# Mutating a nanobody against a RelE/ParE family toxin

A tryptophan set in a β-strand, with a helix nearby, marked the site studied here. The target was a type II toxin-antitoxin system RelE/ParE family toxin from an unclassified Roseomonas, possibly a single domain of it, and the binder was a nanobody. All structures and changes in binding were computed, and none was confirmed by measurement.

Target sequence: MRLVWSAEARQLLSEIRLFIAQDNPSAARATVAAIRATAELLLEYPEAGRAEAELGSRRLPVPRTPYRLHSEVRQDRIVILTVWHGARQWPPASS

Starting nanobody: EVQLVESGGGLVQAGGSLRLSCVASGIIVSSSQIAWYRQPPGNERDWVATIFGGIAVYADSVKGRFTVSRDNAKNTLYLQMNSLEPEDTATYYCWDYSARIWGQGTLVTVSS

In silico complex, binder last:
Amino acid sequence: MRLVWSAEARQLLSEIRLFIAQDNPSAARATVAAIRATAELLLEYPEAGRAEAELGSRRLPVPRTPYRLHSEVRQDRIVILTVWHGARQWPPASS
Amino acid sequence: EVQLVESGGGLVQAGGSLRLSCVASGIIVSSSQIAWYRQPPGNERDWVATIFGGIAVYADSVKGRFTVSRDNAKNTLYLQMNSLEPEDTATYYCWDYSARIWGQGTLVTVSS
Repeated sequence: MRLVWSAEARQLLSEIRLFIAQDNPSAARATVAAIRATAELLLEYPEAGRAEAELGSRRLPVPRTPYRLHSEVRQDRIVILTVWHGARQWPPASS
Repeated sequence: EVQLVESGGGLVQAGGSLRLSCVASGIIVSSSQIAWYRQPPGNERDWVATIFGGIAVYADSVKGRFTVSRDNAKNTLYLQMNSLEPEDTATYYCWDYSARIWGQGTLVTVSS
């Protein structure tokens, strides 16, 4: 079983790092490490996270971050399809 | 409920430009993670670009030529395509990660 990152997921991870590093380079490194470590858990626990209704894909939260992994188990690999922000950028405004 | 409607496709000469639109209803574009994908004739859908949290990312094959933007008042996502090449010929779709909804697609044909 191999872990594979889609092109989208790799680029999002890079942009997340750059975005956080503007304010806190140490936090940026820690966040990327947490995302990668969470993805590595899928090699031992491929069914971790919440199953999506229609497909064999899953959403797995990255601890202590607002990010989630979207993954899929294929024949001989686990594919990280995307990284997405679990908290919506649409909170109800106080207005 | 959730709908995504793509438009703006057409026939364009190599080197030309085109702007695609993805009009959303049932979701708010400014607070969603939405992507552009394309499906070349006879091939699988390929990722083109994604916007989330005010950040846009692009596939290497389109980086520097394509730009994603949005108009929050119209709840619309745009894909500006410049320096088009015949390899860009495909049906273009938008996709919302939360609702897991595709639009119906808009065809872009780039002729040499």

Numbering runs sequentially along each chain, rather than by an antibody scheme. Each design was made from the parent, the best sequence so far, and replaced it only if predicted to bind better. All mutations were in the nanobody.

## Ser31Asn, Thr50Ile and Ser98Asn

The predicted verdict on Ser31Asn, Thr50Ile and Ser98Asn was strongly detrimental. In the parent, Ser31 (CDR1) rested against target Gln89, Thr50 (CDR2) hydrogen-bonded to target Glu8, and Ser98 (CDR3) to target Arg88. The design could not be placed reliably. Isoleucine has no hydroxyl to offer a carboxylate, which may have contributed.

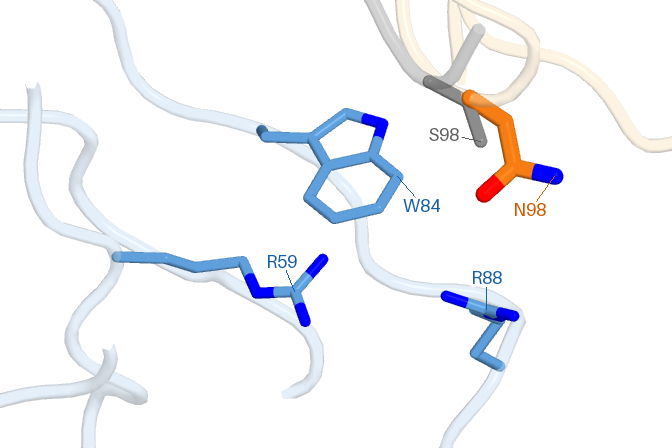
Ser98Asn near target Arg59, Trp84 and Arg88, with the old side chain gray, the new one orange and target residues blue. In every panel, a dashed line is a polar contact in that particular model; the text counts only contacts that most of the models share.

## Ser31Leu, Gln33Leu and Ala59Ser

When Ser31Leu, Gln33Leu and Ala59Ser were examined, the prediction was a large loss of binding, and no dependable complex emerged. Ala59 (CDR2) had only grazed target Gln11, but Gln33 (CDR1) had packed against target Trp84 and hydrogen-bonded to Thr82 and the Val83 backbone. Leucine's side chain can make neither bond.

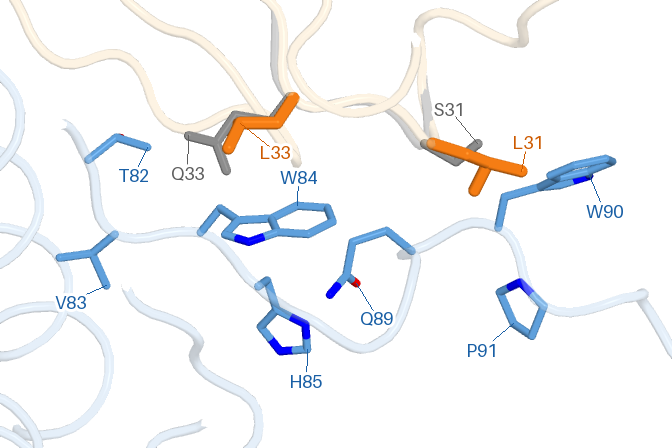
Gln33Leu and Ser31Leu laid onto the parent's pose, near target Thr82, Val83, Trp84 and Gln89.

## Phe52Met, Gly54Pro and Ala56Thr

What Phe52Met, Gly54Pro and Ala56Thr did to predicted binding was improve it, and this design became the parent. Within CDR2, flexible Met52 kept phenylalanine's contact with target His85 and also reached Ile16. Pro54 laid its ring against target Phe19 and Trp90, where glycine had made no steady contact, while Thr56 only brushed target Glu15. Fuller coverage of a nonpolar patch probably explained the gain, though no mutation could be credited alone.

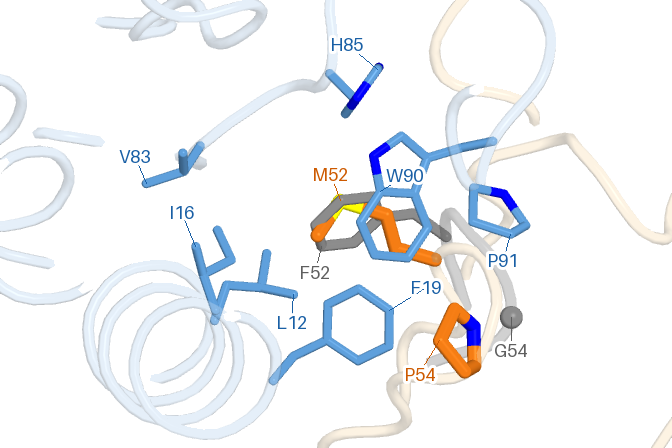
Phe52Met and Gly54Pro near target Ile16, Phe19, His85 and Trp90.

## Ser30Asn and Ile55Leu

Ser30Asn with Ile55Leu was judged inconsequential for predicted binding, so the parent stayed. Leu55 (CDR2) retained isoleucine's packing against target Glu15, Ile16 and Phe19 and added Trp90. Asn30 (CDR1) made only glancing contact with target Pro92 and Ala93. One aliphatic side chain apparently served as well as the other.

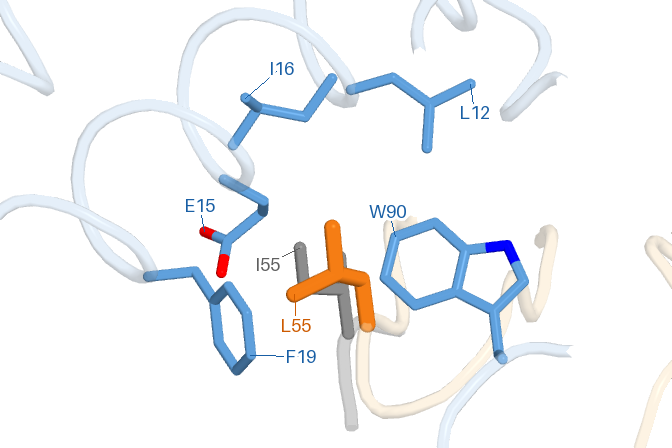
Ile55Leu near target Glu15, Ile16, Phe19 and Trp90.

## Ser30Leu, Thr50Arg and Arg100His

For Ser30Leu, Thr50Arg and Arg100His, modelled binding fell far below the parent's, with no trustworthy pose. Thr50 had fitted against target Glu8, and Arg100 (CDR3) had formed a salt bridge with target Glu52. Arginine at 50 offered a complementary charge but may have been too bulky, and the shorter, mostly neutral His100 was unlikely to preserve the bridge.

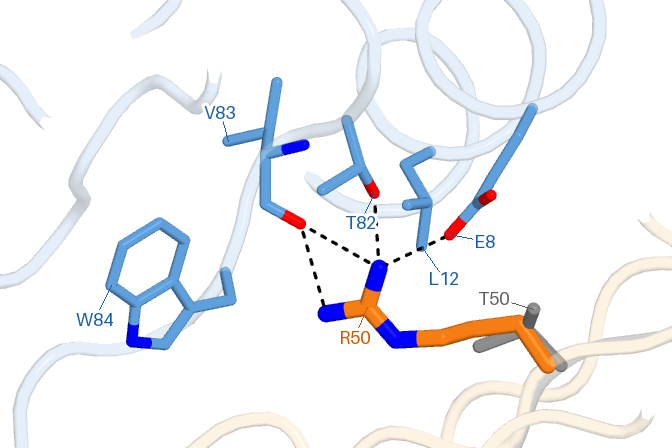
Thr50Arg near target Glu8, Leu12, Thr82 and Trp84.

## Ser31Tyr, Ile55Asp and Arg100Asn

The computed effect of Ser31Tyr, Ile55Asp and Arg100Asn was to reduce binding sharply, leaving the pose uncertain. Ser31 had no steady partner in this parent. Asp55, however, would bring negative charge beside target Glu15 and nonpolar Ile16 and Phe19, while Asn100 removed the charge that had paired with target Glu52. Either could have been costly.

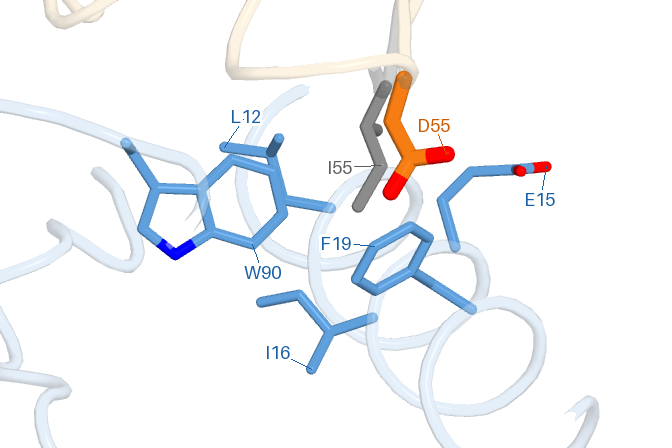
Ile55Asp laid onto the parent's pose, near target Glu15, Ile16 and Phe19.

## Tyr97His and Ala99Ser

Tyr97His with Ala99Ser was predicted to be beneficial, and became the parent. In CDR3, Tyr97 had hydrogen-bonded to target Glu8 and packed against Thr82 and Trp84. His97 instead hydrogen-bonded to target Arg59 and His70 and packed against His70 and Trp84. Its smaller, more polar ring may have suited this part of the sheet, although Gln33 lost its bonds to the target backbone. Position 99 had no steady contact before or after, but an indirect role remained possible.

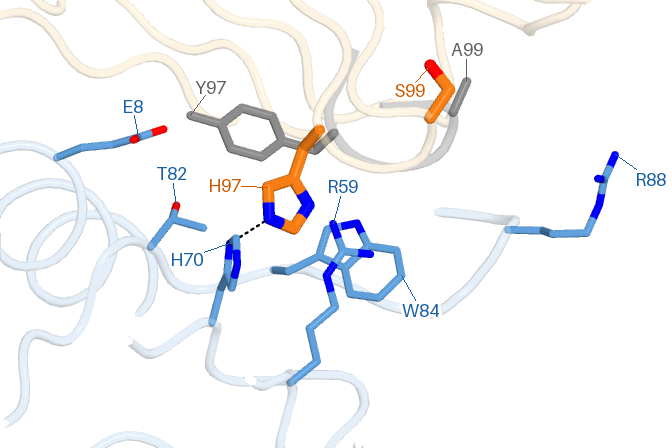
Tyr97His and Ala99Ser near target Glu8, Arg59, His70 and Trp84.

## Ser31Asp, Gly53Thr and Ser98Leu

Binding with Ser31Asp, Gly53Thr and Ser98Leu was predicted to match the parent's, and the mutations were not kept. Asp31 merely grazed target Gln89 instead of Arg88, and Leu98 target Arg59. Thr53 (CDR2) lost glycine's light touch on target Trp90, and Met52 lost its packing there. Either each change mattered little or their effects cancelled.

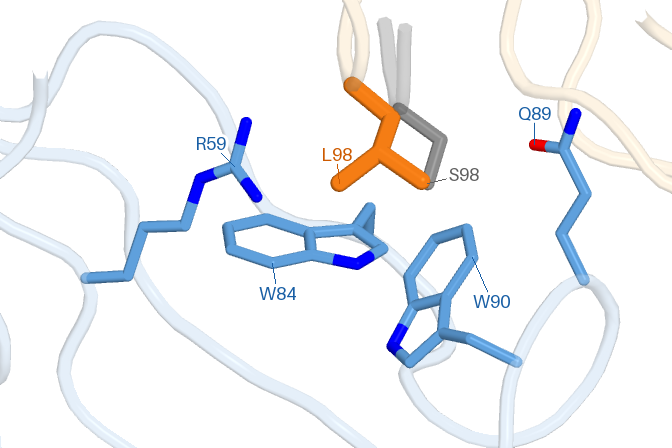
Ser98Leu near target Arg59 and Trp84.

## Pro54Gly and His97Tyr

Pro54Gly and His97Tyr, both reversions, reduced predicted binding. Gly54 left target Phe19 and Trp90 without the proline ring, and Tyr97 returned to target Glu8, giving up the bonds to Arg59 and His70. This supported the value of at least one of the two earlier mutations, without saying which.

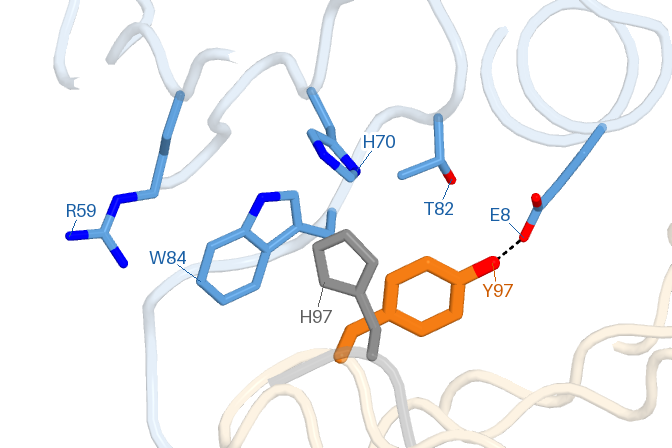
His97Tyr near target Glu8, Arg59, His70 and Trp84.

## Tyr58Thr, His97Gly and Arg100Ala

The computed verdict on Tyr58Thr, His97Gly and Arg100Ala was detrimental. Thr58 (CDR2) kept its hydrogen bond to target Gln11, which came from the backbone. Gly97 and Ala100 made no steady contacts. Removing Arg100 ended a like-charge encounter with target Arg59, but any relief seemed outweighed, perhaps by losing histidine's bonds and packing.

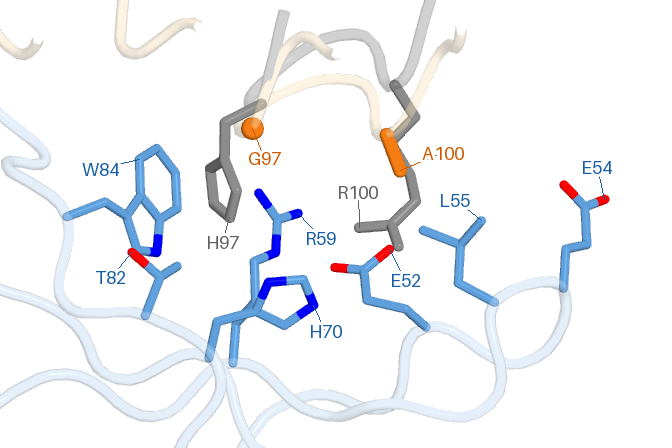
His97Gly and Arg100Ala near target Glu52, Arg59, His70 and Trp84.

## Ile28Thr, Ala59Ile and Ser98Leu

Ile28Thr, Ala59Ile and Ser98Leu gave a predicted gain, making this design the parent. Leu98 packed against target Trp84, which serine had only brushed, and leucine is well suited to an indole surface. Met52 also reached target Leu12, and Arg100 hydrogen-bonded to target His70. Positions 28 (CDR1) and 59 had no steady contacts before or after. Since Ser98Leu had brought no gain in different company, it could not take sole credit.

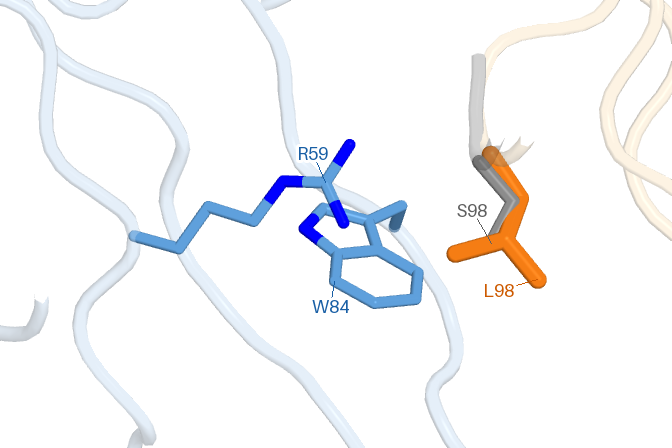
Ser98Leu beside target Trp84 and Arg59.

## Gly53Ser and Leu98Ile

What Gly53Ser and Leu98Ile did to modelled binding was weaken it. Ile98 still met target Trp84 and added a backbone bond to Arg59, but neighboring His97 lost its packing against target His70 and Trp84. Ser53 made no steady contact, and Pro54 left target Pro91. Each mutation may have disturbed the residue next to it.

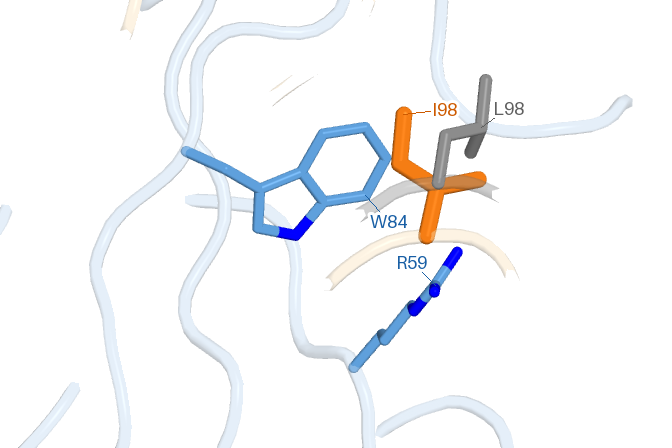
Leu98Ile near target Arg59 and Trp84.

## Thr50Ser, Ile55Pro and Thr56Asn

Thr50Ser, Ile55Pro and Thr56Asn were predicted to be highly detrimental, and the nanobody shifted on the target. Ser50 bonded to target Glu15 instead of Glu8. Pro55 abandoned target Glu15, Ile16, Phe19 and Trp90 for Gln22, which the Asn56 backbone also bonded. Met52 and Pro54 both lost target Trp90. A second consecutive proline may have distorted CDR2.

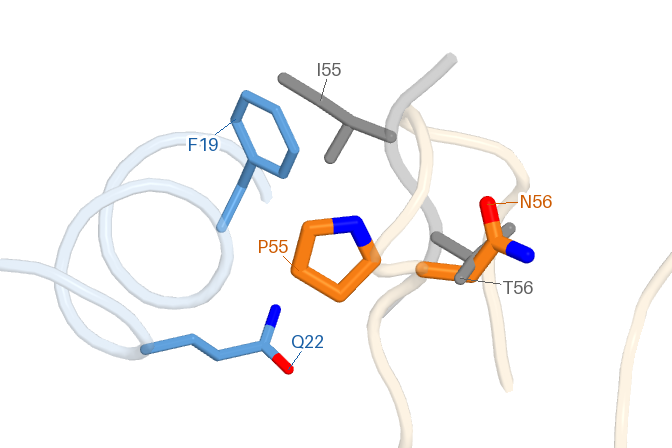
Ile55Pro and Thr56Asn near target Phe19 and Gln22, with the parent laid onto the new pose.

## Ser31Ala, Ile55Leu and Val57Ser

For Ser31Ala, Ile55Leu and Val57Ser, the prediction was a loss relative to the parent. Leu55 preserved isoleucine's contacts, and Ala31 gave up only faint ones. Ser57 (CDR2) still touched target Gln11 and Leu12 but lost valine's contact with Glu15. Because leucine had been tolerated earlier, thinner packing at 57 was a plausible cause.

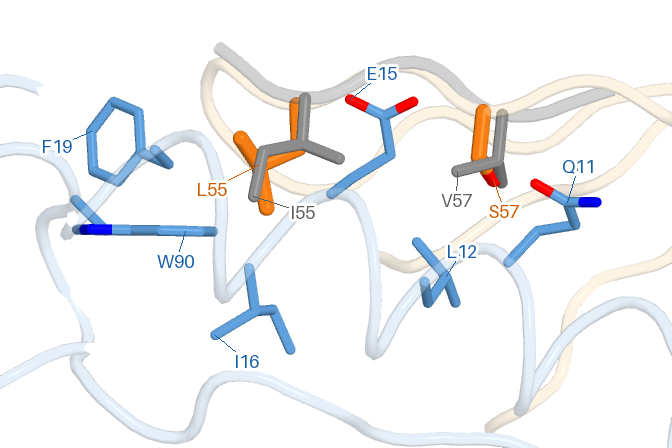
Ile55Leu and Val57Ser near target Gln11, Leu12, Glu15 and Phe19.

## Ser30Asp and Ile55Asn

Ser30Asp and Ile55Asn cut predicted binding severely, and no reliable pose was found. Ser30 had only grazed target Trp90, whereas Ile55 had covered target Glu15, Ile16, Phe19 and Trp90. Even an uncharged polar side chain seemed unwelcome there, though Asp30 could have contributed.

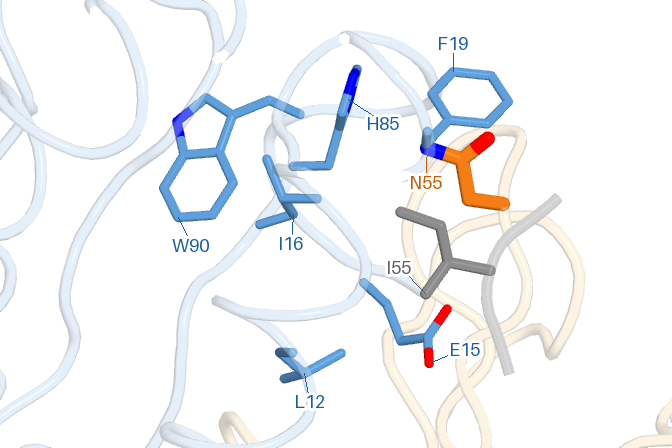
Ile55Asn near target Glu15, Ile16, Phe19 and Trp90.

## Gln33Ile, Leu98Trp and Arg100His

The predicted verdict on Gln33Ile, Leu98Trp and Arg100His was a heavy loss. Ile33 and Trp98 both packed against target Trp84, and Trp98 also reached Gly86, but the bond from position 33 to target Thr82 disappeared. His100 hydrogen-bonded to target Glu52 and Arg59, replacing arginine's salt bridge to Glu52 and bond to His70. The new contacts apparently could not replace the lost polar ones.

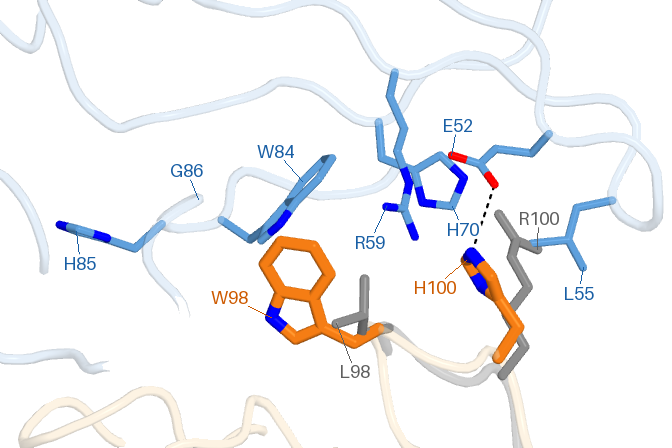
Arg100His and Leu98Trp near target Glu52, Arg59, His70 and Trp84.

## Pro54Ala and Tyr58His

Modelled binding with Pro54Ala and Tyr58His fell below the parent's. Proline had packed against target Phe19, Trp90 and Pro91, whereas alanine only skimmed Pro91 and Pro92. Met52 also lost target Leu12 and Trp90. His58 made a backbone bond to target Gln11, so the missing proline ring was the likelier cause.

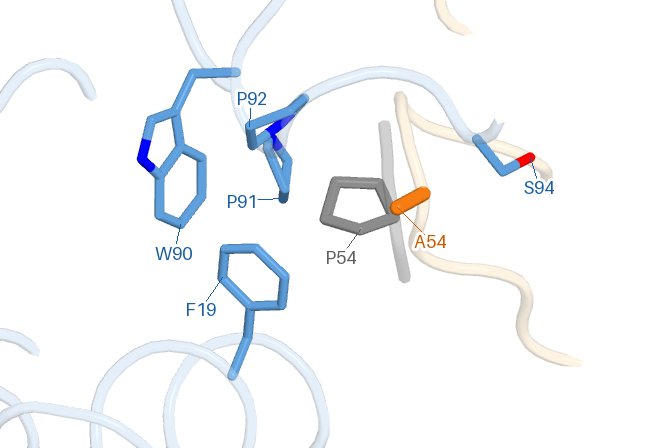
Pro54Ala near target Phe19, Trp90, Pro91 and Pro92.

## The resulting nanobody

The best design carried Ile28Thr, Phe52Met, Gly54Pro, Ala56Thr, Ala59Ile, Tyr97His, Ser98Leu and Ala99Ser. It was predicted to bind far better than the starting nanobody, with moderate confidence in its interface.

Final sequence: EVQLVESGGGLVQAGGSLRLSCVASGITVSSSQIAWYRQPPGNERDWVATIMGPITVYIDSVKGRFTVSRDNAKNTLYLQMNSLEPEDTATYYCWDHLSRIWGQGTLVTVSS

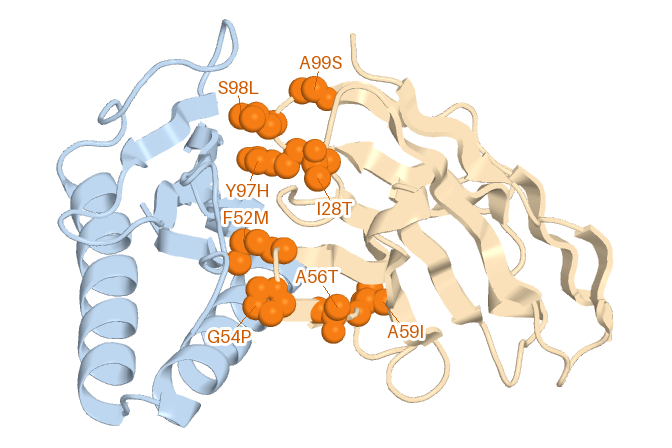
The final complex, with the target pale blue, the nanobody pale orange and side chains that differ from the start as orange spheres.

## What the target wanted from a binder

The predictions favored a nonpolar CDR2 against target Leu12, Ile16, Phe19 and Trp90: flexible methionine at 52, proline at 54, isoleucine or perhaps leucine at 55, and valine at 57. Around target Trp84 they favored histidine at 97 and, less certainly, leucine at 98.

Polar anchors surrounded this packing. Nanobody Gln33 bonded to target Thr82, Thr50 to target Glu8, and Arg100 to target Glu52 and His70. Nanobody Trp47, Asp60 and Lys63, never varied, met the helix around target Gln11.

The predictions argued against polar residues or proline at 55, smaller residues at 54, and replacing Gln33, Thr50 or Arg100. Because mutations always came in groups, these preferences were inferences from recurring patterns.